A minibinder against an NTR domain-containing protein from Microcoleaceae

The starting design was an 86-residue minibinder that laid its first two helices, and the loop between them, across the strands and loops of an NTR domain-containing protein from Microcoleaceae. Every structure and binding effect described here was computed, not measured.

Target sequence: MPPTRPAYACSCVRQSVPNQALADATVVFSGQVTNIGQVKGRLNITFRVDEQWKGDSAQSLVIQTAATTAMCGYPFEVGQTYLVYANRRQGRLQTNQCSRTTLLSQAAEDLSVLSKDIPCKGWKAES

Starting binder: GFEEELEEMMEFFVEQLQELGIQIGEEQLAAMFEGLIEYMQEQFGDEFNSRGNRRRIRRVLRRQYRRLSPRQQRIARRYFRRYLRQ

Modelled complex:
Amino acid sequence: MPPTRPAYACSCVRQSVPNQALADATVVFSGQVTNIGQVKGRLNITFRVDEQWKGDSAQSLVIQTAATTAMCGYPFEVGQTYLVYANRRQGRLQTNQCSRTTLLSQAAEDLSVLSKDIPCKGWKAES
Amino acid sequence: GFEEELEEMMEFFVEQLQELGIQIGEEQLAAMFEGLIEYMQEQFGDEFNSRGNRRRIRRVLRRQYRRLSPRQQRIARRYFRRYLRQ
Repeated sequence: MPPTRPAYACSCVRQSVPNQALADATVVFSGQVTNIGQVKGRLNITFRVDEQWKGDSAQSLVIQTAATTAMCGYPFEVGQTYLVYANRRQGRLQTNQCSRTTLLSQAAEDLSVLSKDIPCKGWKAES
Repeated sequence: GFEEELEEMMEFFVEQLQELGIQIGEEQLAAMFEGLIEYMQEQFGDEFNSRGNRRRIRRVLRRQYRRLSPRQQRIARRYFRRYLRQ
């Protein structure tokens, strides 16, 4: 095997399915990255929140991730829009490469599941 | 200072390991410890490699090591042996 891995190389043995990821997360939202700051081995990723499926309503959120992909930090880019699953640990919301966090454009399957859990799909409301 | 910054970095690293849990295998866990060492050398430079700082580094690493699972501890010892053996 070649020794070099892509920038997103964190080998995850198992990833949760969307329903489980939603259930486990503290917040689930989509948003655009507006700033990336670095502090002591981690990145502070500031999002403008576009839509939220779980957690308290917010216009902006800061999500932490490890500073490098070698430590399974998620490599966010300023200006891009993501679907984010984050867990609160010791007062900080955090995510990683083994979560279902991904570019929003690549999250169609997750969005299908998330729309079923938002009130008011007419047919679901009857159930 | 150096010791407080190292401890904050190590606390976050341990939190990430706890969050990842069984989602990563031993090979990836080893890669994470290797990546941590490289990152600490980059961030702290000579202070991390200094003989004068060994007691401070040992103190921080032992505190955080106790928070690791037995599986994580076994792998951590491969990378931090001189700090964790004594």

Helix 1 ran from target Lys40 and Arg42 to target Arg89 and Arg92, offering glutamates to these basic residues and resting its Phe12 on the strands. The binder's loop paired with the backbone of target Val13, and helix 2 covered target Met71 and Cys72. Each round made swaps in the best design so far, called the template.

Round 1 tried F13S and E19H in helix 1. Phe13 had touched target Met71, while Glu19 had hydrogen-bonded to target Asn87 and formed a salt bridge with target Arg89. Relative to the template, the pair seemed in the prediction to disfavor complex formation. Ser13 hardly reached Met71, and His19 lost the bridge, though it bonded to target Asn96. Either lost packing or lost charge could have been responsible.

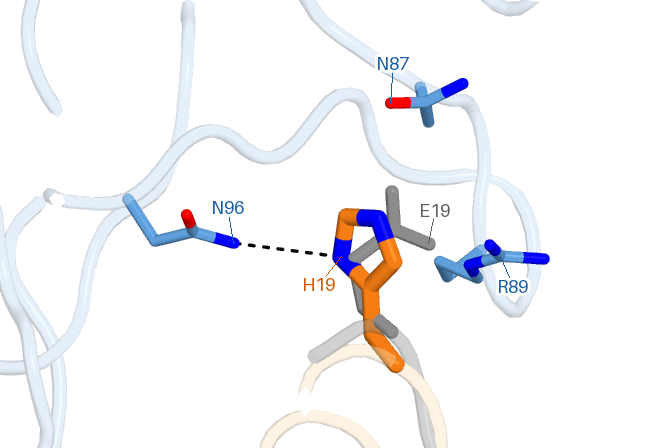
E19H beside target Asn87, Arg89 and Asn96, with the old side chain gray, the new one orange and target residues blue. The close-ups each come from a single predicted structure, whose polar contacts are dashed; the text follows the consensus of the predictions, so the two can differ.

Round 2 combined E19K, reversing the charge facing target Arg89, with A31M, where helix 2 had grazed target Ala70. The variant was predicted to be a strongly affinity-reducing change. No reliable pose emerged. Repulsion between lysine and arginine was plausible, but so was crowding by methionine.

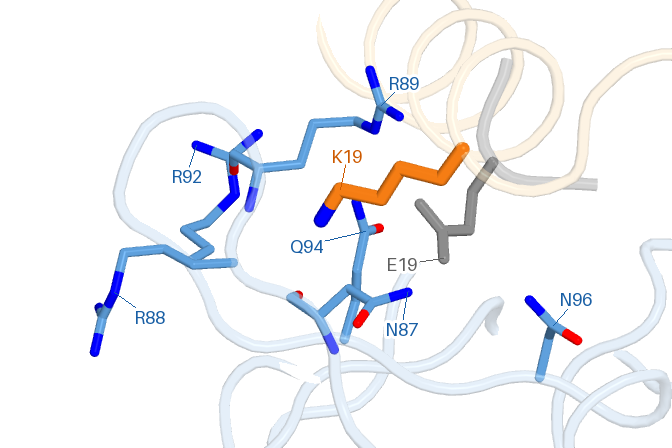
E19K overlaid on the earlier pose, near target Asn87, Arg89 and Arg92.

Round 3 made E5D and L20M in helix 1. Glu5 had leaned on target Lys40, and Leu20 on target Cys72, Asn96 and Cys98. According to the prediction, the swaps made the binder better at holding the target. Asp5 gained a salt bridge to Lys40, Met20 kept leucine's partners, and binder Glu8 now packed against target Arg42. The new charge pair or methionine's flexibility may have helped, and this design became the template.

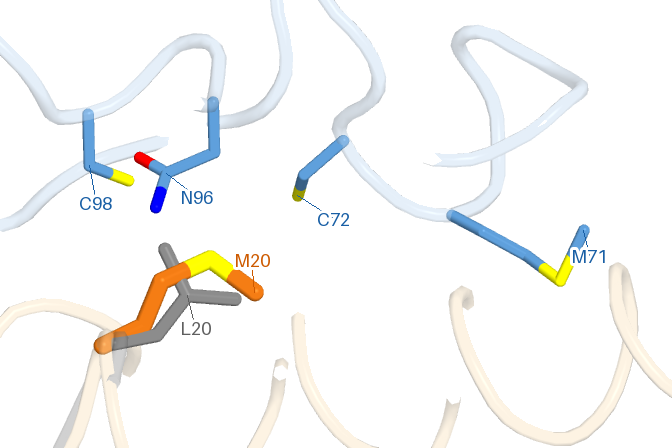
L20M among target Met71, Cys72, Asn96 and Cys98.

Round 4 tried F12L and Q28L. Phe12 had covered target Arg42, Gln64, Thr65 and Ala66. Gln28, in helix 2, had lain against target Cys10, Ser11 and Cys72, bonding to the Ser11 backbone. The model suggested that affinity was left far lower than before. It could not place the binder with confidence, perhaps because leucine supplied neither a broad ring nor a hydrogen-bonding amide.

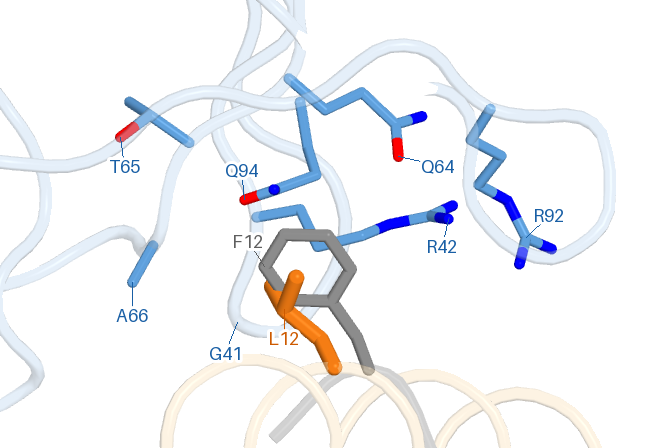
F12L beside target Arg42, Gln64, Thr65 and Ala66.

Round 5 paired the same F12L with D5W, replacing the aspartate bridged to target Lys40. Computed against the template, the outcome was strongly negative for binding. Trp5 touched Lys40 without a bridge, Leu12 reached only target Arg42, and binder Glu8 lost its hold on that arginine. This stretch of helix 1 had probably loosened, through either swap or both.

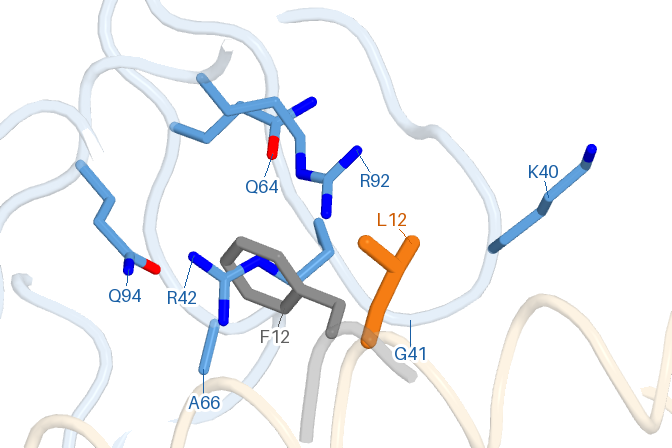
F12L with target Lys40, Arg42, Gln64 and Ala66.

Round 6 made M9I and E11D in helix 1. Met9 had rested on target Lys40 and Gly41, and Glu11 had brushed target Arg92. Relative to the template, the modelled swaps seemed to favor complex formation. The contacts were unchanged and did not explain the gain. Both swaps joined the template.

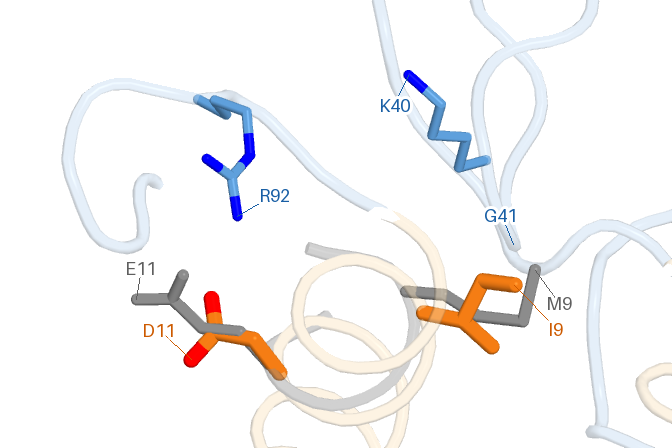
M9I and E11D near target Lys40, Gly41 and Arg92.

Round 7 tried E15D and E19A. In helix 1, Glu15 had touched target Gln90 and bridged to target Arg92, while Glu19 had held target Asn87 and Arg89. The variant was predicted to be roughly affinity-neutral, so the template stood. Both bridges disappeared, but binder Asp15 and Asp11 bonded to Gln90, and Ala19 still touched Arg89. New hydrogen bonds may have offset the losses.

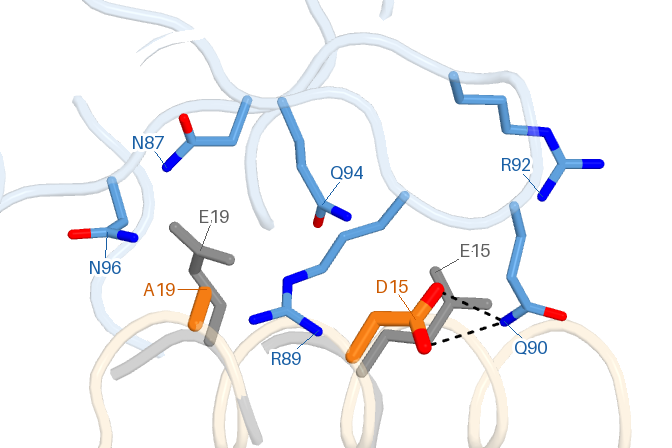
E15D and E19A facing target Asn87, Arg89, Gln90 and Arg92.

Round 8 joined E19A, again removing the partner of target Arg89, to E42R, at a helix 2 position without lasting target contact. According to the prediction, the binder was no better or worse at holding the target, and neither swap was kept. The new arginine stayed unengaged, Ala19 touched Arg89, and binder Glu15 bonded to target Gln94. The Glu19 bridge appeared dispensable, as exposed salt bridges often are.

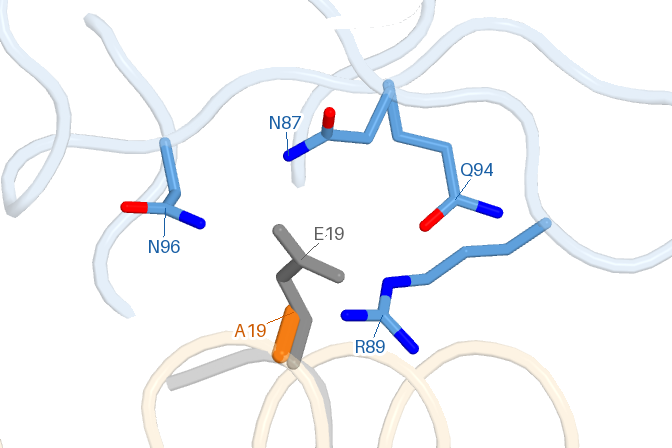
E19A beside target Asn87, Arg89, Gln94 and Asn96.

Round 9 made E8I and Y39Q. Glu8 had touched target Lys40 and bridged to target Arg42. Tyr39, in helix 2, had bonded to the backbone of target Gly41 and spread over target Ala67, Thr68 and Met71. The model suggested that the swaps left affinity lower than before. Ile8 retained only Lys40, and Gln39 only Gly41, hydrogen bond included. The missing bridge or ring packing was the likely cost.

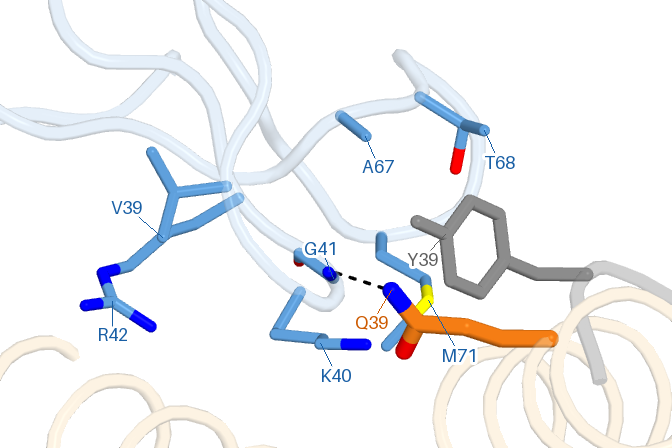
Y39Q near target Gly41, Ala67, Thr68 and Met71.

Round 10 combined E15D, shortening the partner of target Arg92, with F44Y, where helix 2 had made no persistent contact. The computed outcome against the template was essentially flat for binding, and neither swap was adopted. Asp15 kept the bridge this time and bonded to target Gln90, while Tyr44 grazed target Lys40. Either acid apparently suited position 15.

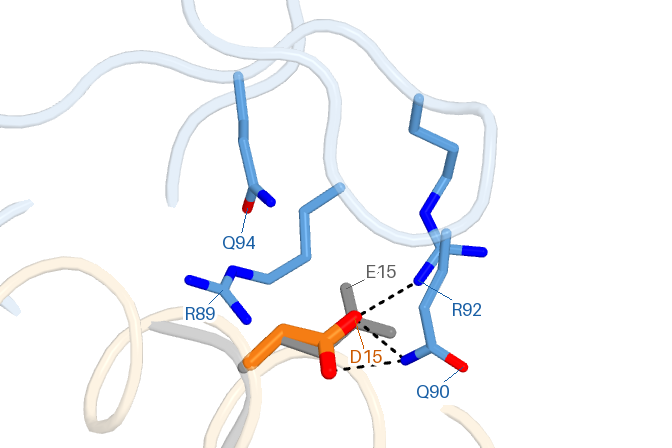
E15D among target Arg89, Gln90, Arg92 and Gln94.

Round 11 tried E19A, opposite target Asn87 and Arg89, with I22G, where the loop had skimmed target Val13. Relative to the template, predicted complex formation seemed unaffected, and the swaps were set aside. Ala19 again touched Arg89, and Gly22 stayed peripheral, suggesting that the isoleucine had contributed little.

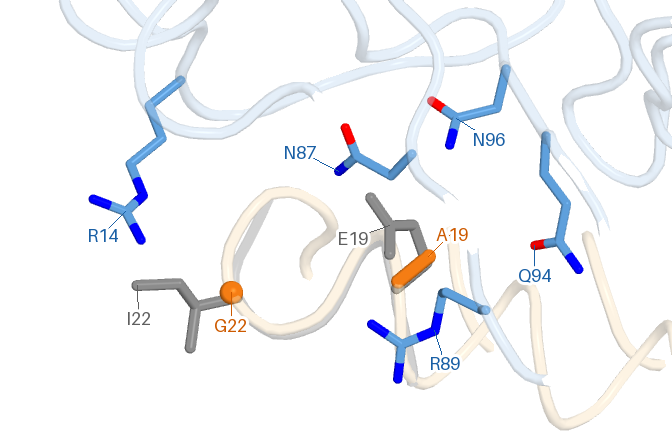
E19A and I22G with target Arg14, Asn87 and Arg89.

Round 12 made E8M and L36K. Glu8 had paired with target Arg42, and Leu36, in helix 2, had pressed on target Met71. The variant was computed to be a sharply affinity-reducing change. No dependable bound arrangement was found. Removing the acid, pushing a charge against nonpolar methionine, or both could have been the cause.

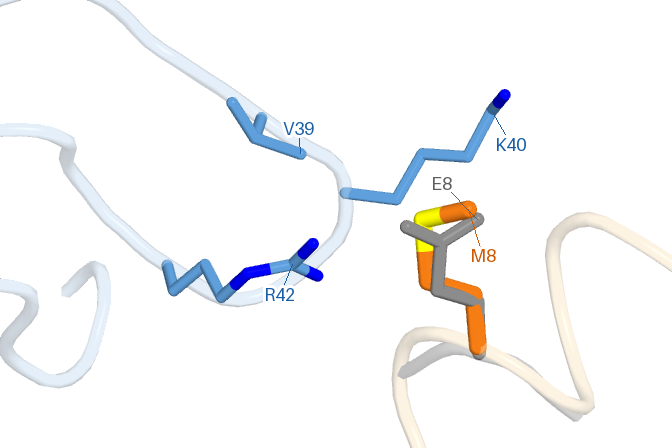
E8M overlaid on the earlier pose, beside target Val39, Lys40 and Arg42.

Round 13 put Q28E and G35D into helix 2. Gln28 had bonded to target Ser11, and Gly35 had lightly met target Ala70 and Met71. According to the prediction, the binder became much worse at holding the target. Asp35 bonded to target Thr68, but Glu28 only grazed target Ala9, and binder Gln23 lost its bonds to target Val13 and Arg14. A carboxylate cannot donate a hydrogen bond as an amide can, which may have unseated the loop, although Asp35 could also have shifted the helix.

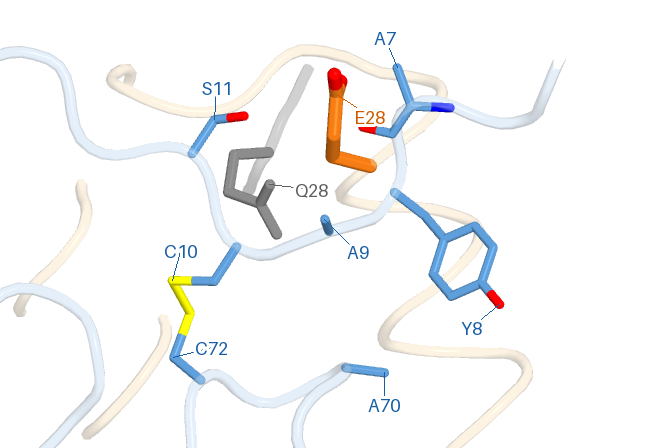
Q28E near target Ala9, Cys10, Ser11 and Cys72.

Round 14 tried I22V and A31V, at positions that had just reached target Val13 and Ala70, respectively. The model suggested that affinity remained about where it was, and the template was retained. Both valines made the same glancing contacts, so these sites probably had room for modest changes.

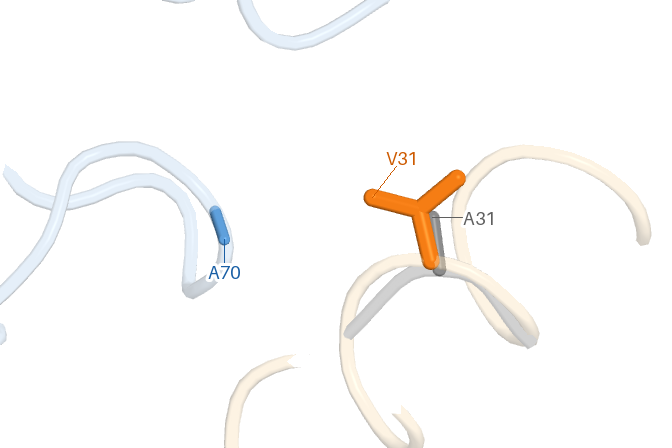
A31V beside target Ala70.

Round 15 made Q23I and I24L in the loop. Gln23 had paired backbones with target Val13 and bonded to the backbone of target Arg14 and Cys98, while Ile24 had brushed the surface around target Cys10. Computed against the template, the outcome was negative for binding. Ile23 kept the Val13 pairing but lost the other bonds, and Leu24 touched only lightly. The missing amide was the likelier cause, though it was not tested alone.

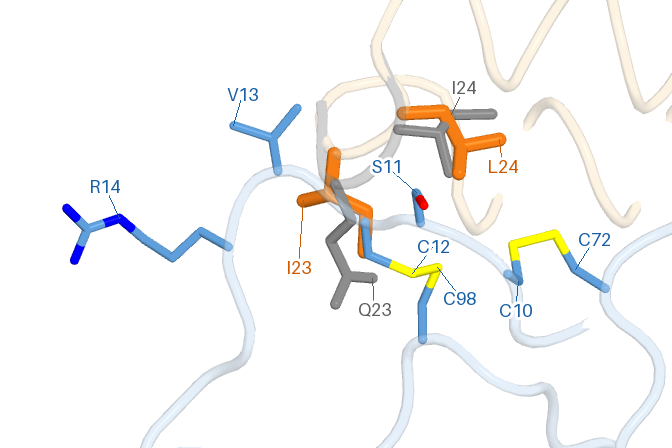
Q23I and I24L along target Cys10, Val13, Arg14 and Cys98.

Round 16 combined E19H, at the bridge to target Arg89, with G35V, at the fringe of target Ala70 and Met71. Relative to the template, the pair seemed in the model to disfavor complex formation. His19 touched target Asn87 and Val35 met Met71, but binder Ile9, Phe12 and Gln16 lost contacts with target Gly41, Gln64 and Gln94, respectively. Added bulk at either site may have displaced helix 1.

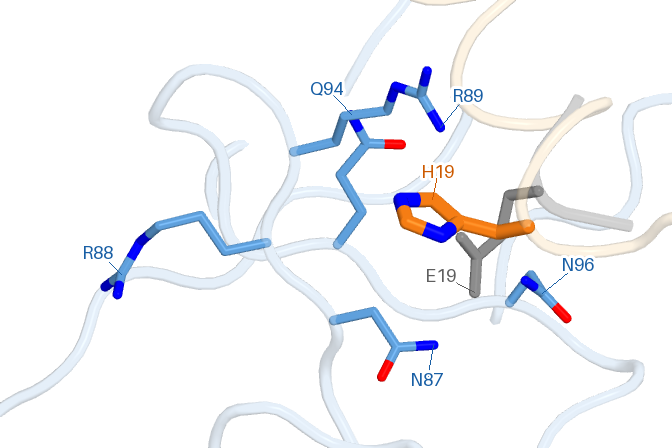
E19H with target Asn87, Arg89 and Gln94.

Round 17 tried F12E and Q28D, replacing the ring over target Arg42 and Gln64 to Ala66, and the amide bonded to target Ser11. The variant was predicted to reduce affinity greatly. Glu12 touched only target Gly41 and Arg42, Asp28 met target Tyr8 and Ser11 without the bond, and binder Asp5 lost its bridge. Acids apparently could not stand in for these side chains, even with basic residues nearby.

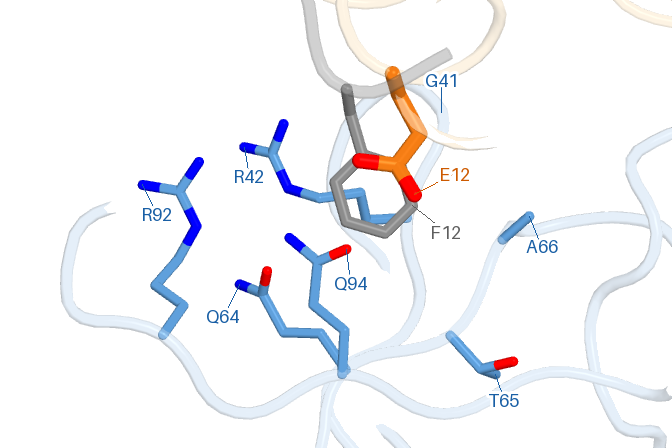
F12E beside target Gly41, Arg42, Gln64 and Ala66.

Round 18 made E8K and F12H, changing the acid and the ring that had both engaged target Arg42. According to the prediction, the binder was far worse at holding the target. Its placement was too uncertain to read contacts. Lysine may have repelled the arginine, and the smaller, more polar histidine may have packed poorly.

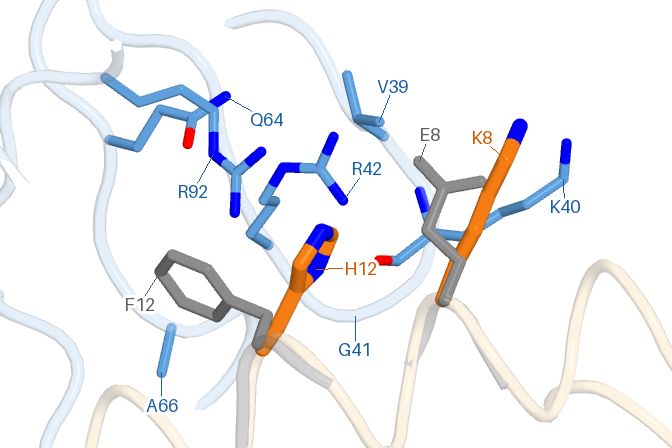
F12H and E8K overlaid on the earlier pose, near target Lys40, Arg42, Gln64 and Ala66.

The best design was the template from round 6, which carried E5D, M9I, E11D and L20M. Its interface was modelled with confidence, and it was predicted to bind better than the start.

Final binder: GFEEDLEEIMDFFVEQLQEMGIQIGEEQLAAMFEGLIEYMQEQFGDEFNSRGNRRRIRRVLRRQYRRLSPRQQRIARRYFRRYLRQ

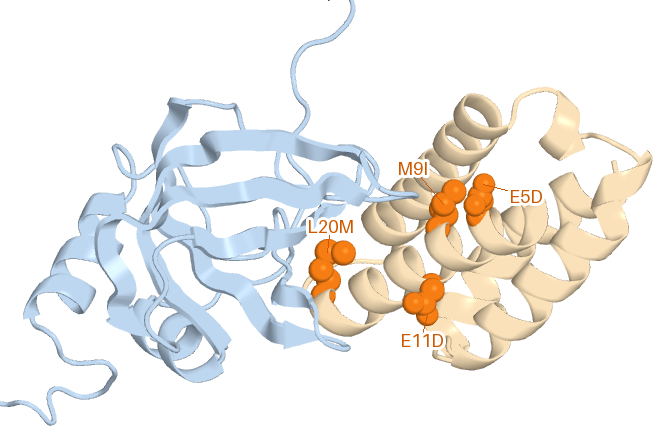
The final complex, with the target pale blue, the binder pale orange and side chains that differ from the start as orange spheres.

Because swaps came in pairs, preferences at single positions remained inferences. The predictions favored a binder with phenylalanine at 12 over the target's strands, and glutamines at 23 and 28 to bond with the backbone of its loops. They favored acids at 5 and 8 opposite target Lys40 and Arg42, with Ile9 alongside, and a largely nonpolar cover of binder Phe13, Met20, Leu36, Tyr39 and the untested Met32 around target Met71 and Cys72. Binder position 15 accepted either acid, 19 accepted glutamate or alanine, and 22 tolerated smaller residues. The predictions disfavored designs that replaced Phe12, Gln23, Gln28 or Glu8, put polar residues against target Met71, enlarged binder Gly35, or set lysine or histidine at 19 beside the target's arginines.